Interviewer: How does a binder grip a patch made mostly of loops, where acidic side chains lie among arginines and exposed backbone? The target is dUTP diphosphatase from Aeriscardovia sp., and the binder is a nanobody.

Target sequence: MVEIEIIALQGCEDLLPSYAHPTDAAVDLRCSEDFSLESMERKAISCGIKIALPQDWAGLVLPRSGISLKRGVTVLNAPGLIDSGYRGEIKVALINFSKERQSFSRGERIAQFMAVRAEKIKFLPSLTLPPSDRGEEGFGSTGV

Starting nanobody: EVQLVESGGGLVQAGGSLRLSCVASGITISDDFMAWYRQPPGNERDWVATILKDRANYADSVKGRFTVSRDNAKNTLYLQMNSLEPEDTATYYCWDEDDEIWGQGTLVTVSS

Modelled complex:
Amino acid sequence: MVEIEIIALQGCEDLLPSYAHPTDAAVDLRCSEDFSLESMERKAISCGIKIALPQDWAGLVLPRSGISLKRGVTVLNAPGLIDSGYRGEIKVALINFSKERQSFSRGERIAQFMAVRAEKIKFLPSLTLPPSDRGEEGFGSTGV
Amino acid sequence: EVQLVESGGGLVQAGGSLRLSCVASGITISDDFMAWYRQPPGNERDWVATILKDRANYADSVKGRFTVSRDNAKNTLYLQMNSLEPEDTATYYCWDEDDEIWGQGTLVTVSS
């Protein structure tokens, strides 16, 4: 279990995230104000909280399947990456892919949040790479 | 059948008090994120108060006058409204975000 310090902004103490169920991998993020999104509109939505992730941890802001499927609203930059040094308010970039205006009430769960370990990378320059079964096959590897 | 039913609205003089009730059936509201909203005549719904577990929060316009509470044994959410003003006139709605349900509303009219 990772401990993450959290502050609720003034008047947002009721918006502190928690797990809905013991087996959930992520906590729900709630919006701090009413808002609406027109078709194809995008907005950064405030969650009324700030966090301090420990070093070597990152936060992922992920869409909720319910509002994605039922309402066509998803997280534009999913997964939204929160670095351990970020101290600003948690905001969720939402987009409405439906043809209808979508309205949300203050306190509605608009995204979910998961903490992950973030391993630091040290690149070692090389002239060659070890062989592998996949080789250079990947995205765009099929001929046209 | 899952529903929320508000009651306790009515006509009251300015300065008076009312207690609204929101009775849940078909679900258990313990620990749910719940709220009271109000819709003044001809206007959009406005947030009034929220409760999650034992934490409550209020819109600035009602702080100190309104209190939200929950009775788990009765599966009921309450809104105690004191020092009512004519601008508090609205239809009051109960909302359970966890179960994604709105009530049908109860009308409160505050006469001057």

Designer: It has to match a mixed pattern of charges while covering the nonpolar surface between them. Initially, binder F33 lies against target L15, R30 and G107, and binder E97 forms salt bridges with target R30 and R109. Numbering is sequential along each chain, not by an antibody scheme. All structures and binding effects here are predictions, not experimental findings.

Interviewer: Against the starting design as reference, is L52->R + N57->V + E97->P a predicted gain, loss or neutral change?

Designer: A large predicted gain, making it the reference. In CDR2, L52 only grazes the target, whereas R52 hydrogen-bonds to target S18 and the backbone of D14 and L16, despite the like charge of target R30 nearby. V57 trades a hydrogen bond to target G11 for added contact with E13. In CDR3, P97 rests against target G107 and E108, and the salt bridges pass to binder D98. The mutations arrive together, so none earns sole credit.

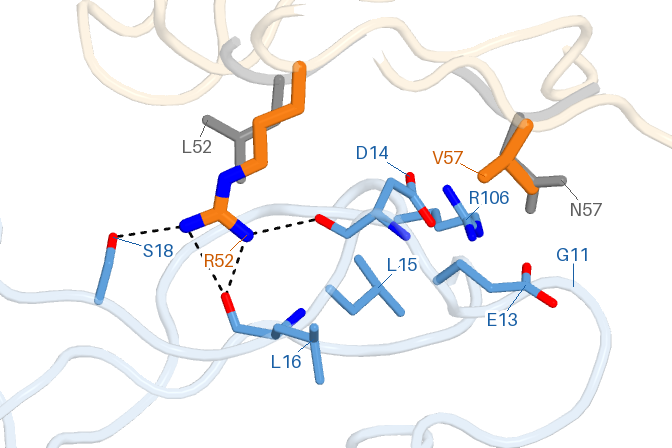
N57->V and L52->R near target G11, E13, D14, L16 and S18, with old side chains gray, new ones orange and target residues blue. Each close-up shows one of several predicted models, with close polar atoms joined by dashes; a bond that most other predictions lack is treated as absent in the text.

Interviewer: If the binder carries D98->G, is binding expected to strengthen?

Designer: No, it is expected to weaken greatly. Glycine keeps the backbone hydrogen bond to target R109 but loses the salt bridges to R30 and R109, which probably leaves those arginines short of a compensating charge.

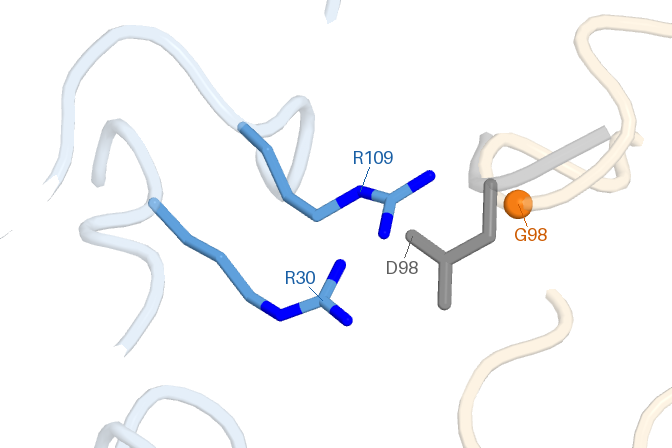
D98->G beside target R30 and R109.

Interviewer: After R52->Y, how well does the nanobody bind in the model?

Designer: Probably far less well. Tyrosine touches target D14 and still hydrogen-bonds to S18, but the bonds to the D14 and L16 backbone disappear. Binder Y37 also loses some packing. Arginine's hydrogen-bond donors seem better suited to that exposed backbone.

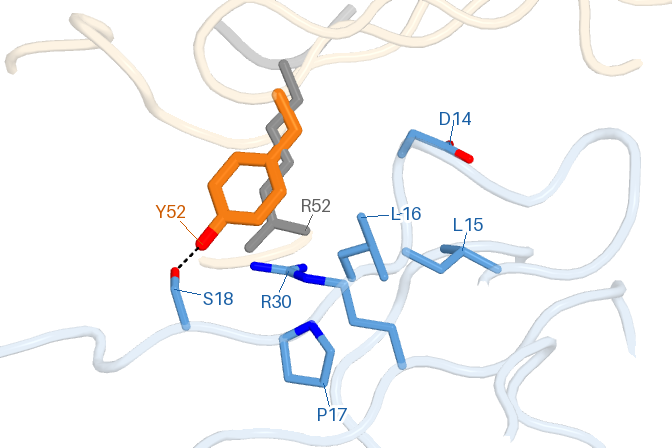
R52->Y near target D14, L16, S18 and R30.

Interviewer: Tell me what P97->N does to predicted affinity.

Designer: It lowers it sharply. Asparagine adds hydrogen bonds to target R30 and the backbone of R106 and G107, yet binder Y37, T50 and D98 each give up an interaction. Proline may hold CDR3 in a shape that serves the wider interface.

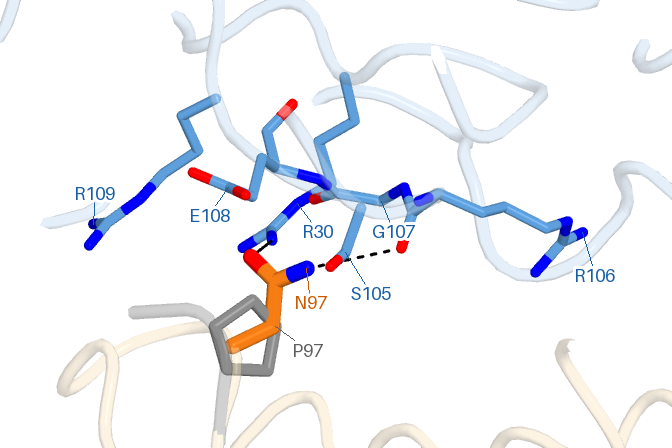
P97->N among target R30, R106, G107, E108 and R109.

Interviewer: With E100->Q, is the modelled complex more or less stable?

Designer: More stable, so the mutation joins the reference. E100, in CDR3, has no lasting contact with the target, while Q100 hydrogen-bonds to target E108. The amide can donate to that carboxylate, and plausibly also removes repulsion between acids.

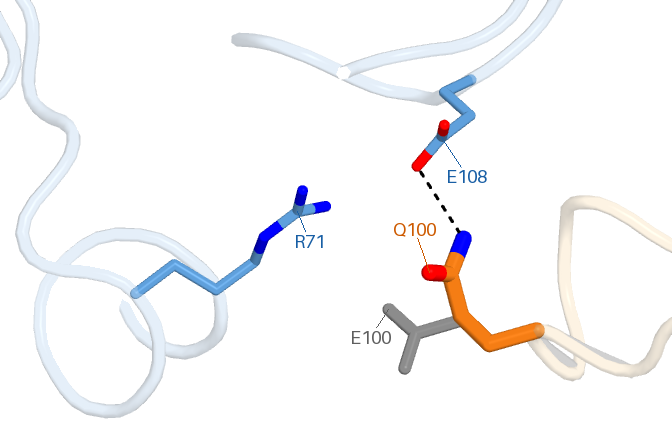
E100->Q near target R71 and E108.

Interviewer: How would you label F33->H + T50->D + R52->H: gain, loss or neutral?

Designer: A large predicted loss. In the reference, F33 covers target D14, L15, R30 and G107, T50 hydrogen-bonds to D14 and R106, and R52 holds the target backbone. The variant cannot be placed reliably on the target, so its contacts are unknown and no single mutation can be blamed.

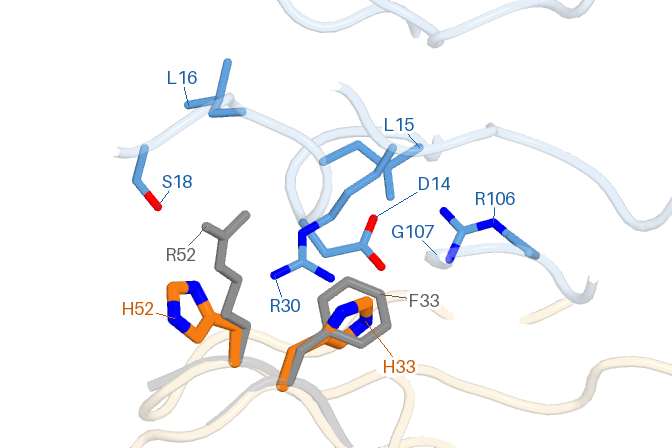
F33->H and R52->H, laid onto the earlier design's pose, near target D14, L15, L16, S18 and R30.

Interviewer: Would R55->I make predicted binding stronger?

Designer: Yes, and it is carried forward. At this CDR2 position arginine leans on target E13 without forming a salt bridge. Isoleucine reaches both E13 and D14, which suggests that a compact side chain fitting against them is worth more than an opposite charge.

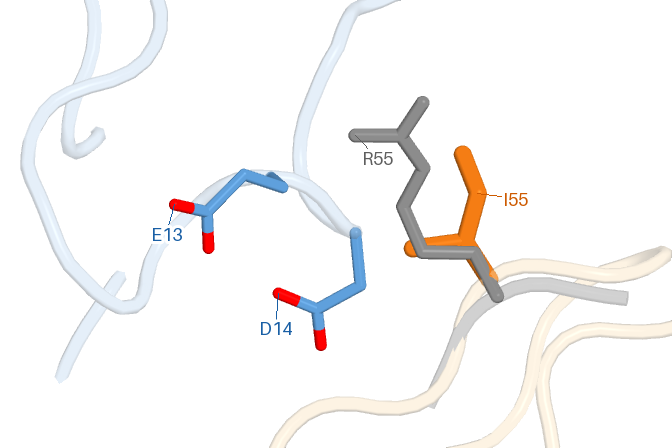
R55->I beside target E13 and D14.

Interviewer: How well is the binder expected to bind after T50->A?

Designer: About as well as before, and T50 stays. Alanine loses the hydrogen bonds to target D14 and R106 and hardly reaches either. Binder R52 gains contact with target D14, while binder V57 leaves G11. Threonine's hydrogen bonds appear dispensable.

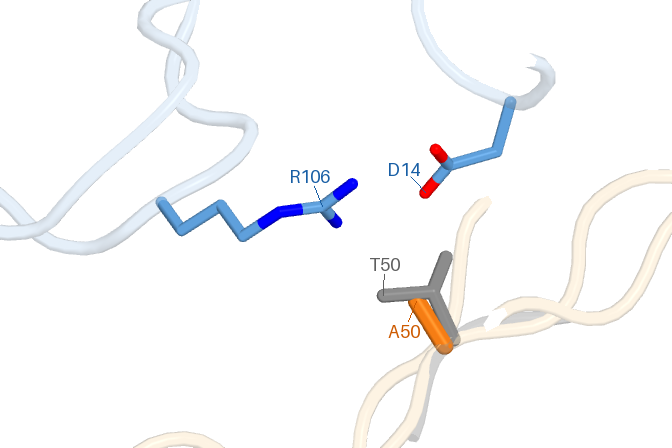
T50->A near target D14 and R106.

Interviewer: What does F33->Q do to computed affinity?

Designer: It lowers it. This CDR1 glutamine touches target G107 and hydrogen-bonds to its backbone, but abandons D14, L15 and R30. Binder R52 gains some contact, while T50, V57 and P97 lose some. A polar bond apparently cannot replace broad nonpolar coverage here.

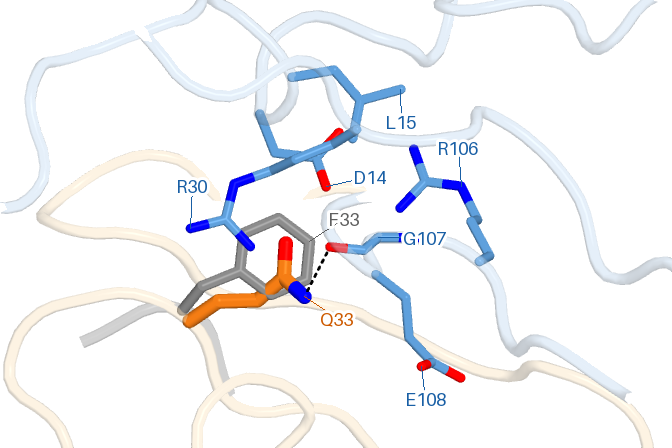
F33->Q among target D14, L15, R30 and G107.

Interviewer: If T50->Q goes in, is the predicted complex more or less stable?

Designer: Much less stable. Glutamine keeps a hydrogen bond to target R106 but loses D14, and binder D98 loses its backbone bond to target R109. Since alanine is tolerated, the likelier problem is a longer side chain disturbing the fit.

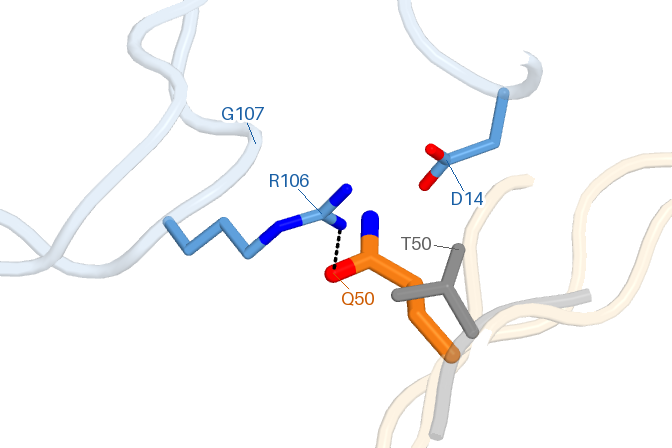
T50->Q near target D14, R106 and G107.

Interviewer: Gain, loss or neutral for R52->Q?

Designer: A predicted loss. Glutamine preserves the hydrogen bonds to the backbone of target D14 and L16 but misses S18, the reverse of tyrosine. Binder Y37 and I55 also shed contacts. Arginine's advantage may lie in reaching both the backbone and the serine.

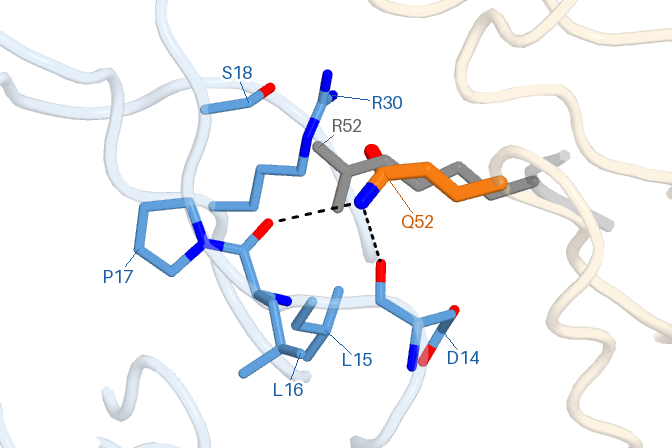
R52->Q near target D14, L16, S18 and R30.

Interviewer: If the binder carries T50->R, does modelled binding get stronger?

Designer: No, it gets far weaker. Threonine sits between target D14 and R106, and with arginine there the model finds no dependable binding arrangement. Crowding would fit the alanine and glutamine results, and repulsion from R106 could contribute, but no contacts are available to confirm either.

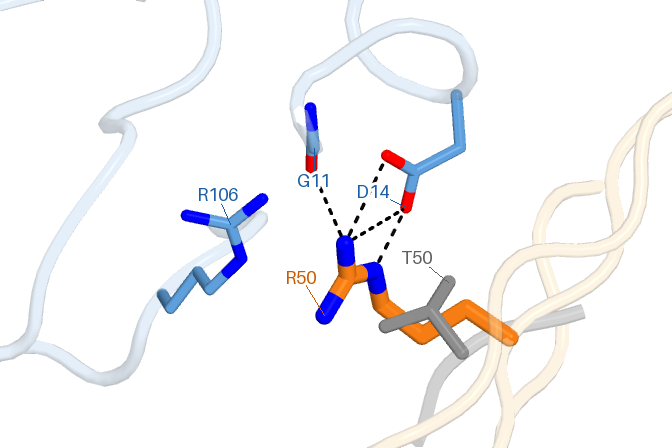
T50->R near target G11, D14 and R106.

Interviewer: After F33->M, how does predicted binding compare?

Designer: Probably better than before, and this becomes the reference. Methionine keeps contact with target D14, R30 and G107 while letting go of L15. Binder R52 gains contact with D14, and binder T50 loses its hydrogen bond there. A flexible nonpolar chain may fit more comfortably than a ring, though the contacts alone do not explain the gain.

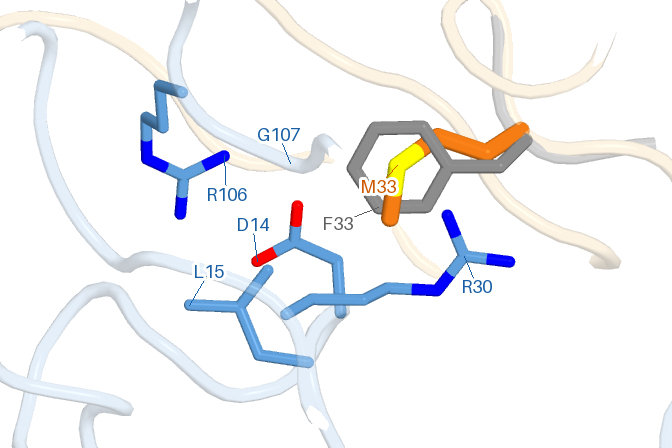
F33->M among target D14, L15, R30 and G107.

Interviewer: With M33 in place, tell me what R52->Y does to predicted affinity.

Designer: It lowers it, though less severely than earlier. Tyrosine retains contact with target D14 and the hydrogen bond to S18, but again forfeits the bonds to the D14 and L16 backbone. Removing the positive charge near target R30 does not appear to compensate.

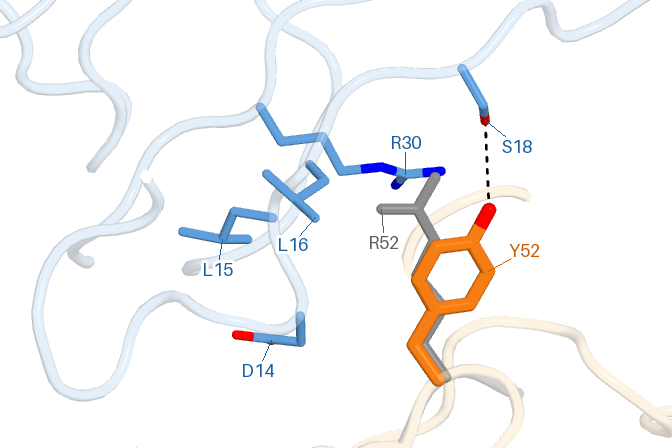
R52->Y near target D14, L15, L16, S18 and R30.

Interviewer: Does I55->T leave the modelled complex more or less stable?

Designer: About equally stable, so I55 remains. Threonine lies against target E13 and D14 just as isoleucine does. Both branch close to the backbone, so shape may matter more than hydrophobicity.

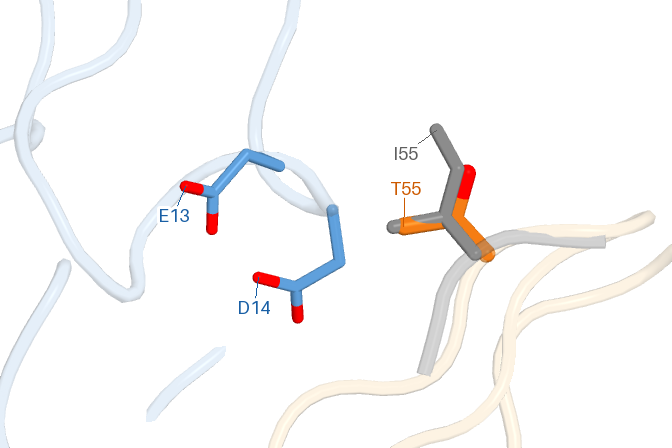
I55->T beside target E13 and D14.

Interviewer: On the current reference, how would you label D98->G?

Designer: A predicted loss, milder than before. The salt bridges to target R30 and R109 go, as does the backbone hydrogen bond, leaving glycine only brushing R109. Binder D32 now pairs with target R30, which may soften the cost.

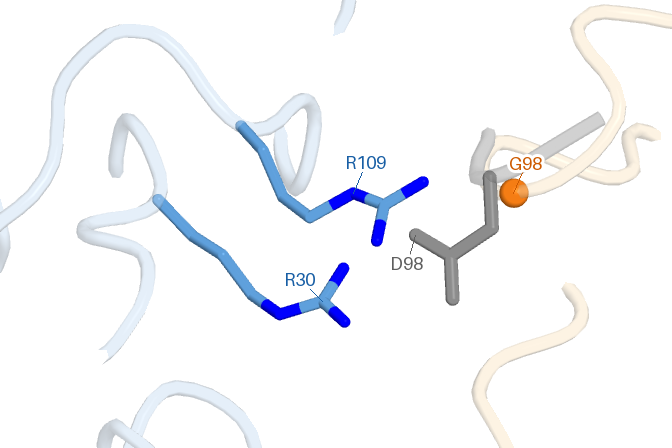
D98->G near target R30 and R109.

Interviewer: Which design comes out best overall?

Designer: The one carrying F33->M + L52->R + R55->I + N57->V + E97->P + E100->Q. It is predicted to bind far better than the start, and its interface is modelled with confidence.

Final sequence: EVQLVESGGGLVQAGGSLRLSCVASGITISDDMMAWYRQPPGNERDWVATIRKDIAVYADSVKGRFTVSRDNAKNTLYLQMNSLEPEDTATYYCWDPDDQIWGQGTLVTVSS

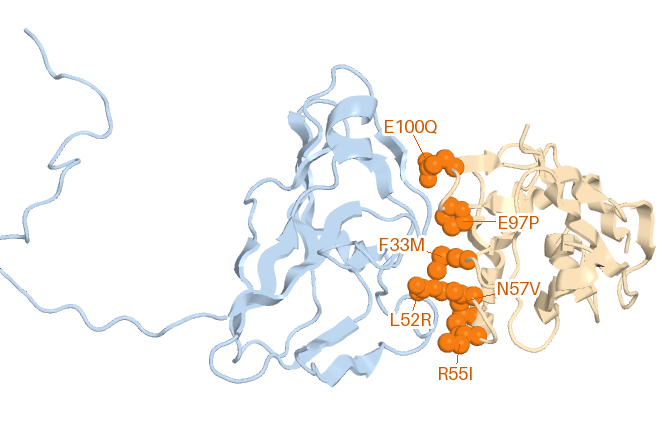
The whole final complex, with the target pale blue, the binder pale orange and side chains that differ from the start as orange spheres.

Interviewer: What does this target want from a binder?

Designer: The predictions favor arginine at binder position 52, bridging target S18 and the backbone of D14 and L16, and aspartate at 98, pairing with target R30 and R109. They favor nonpolar methionine at 33, proline at 97, and a glutamine donor at 100 facing target E108. Position 55 suits a compact branched residue, and 50 a small one.

Binder Y37, W47 and W95 contact the target's S105 to E108 loop in both the starting and final designs, but are never varied, and V57 is never tested alone. The changes to avoid, on these predictions, are long side chains at 50, glutamine at 33, asparagine at 97, tyrosine or glutamine at 52, and removal of the acid at 98.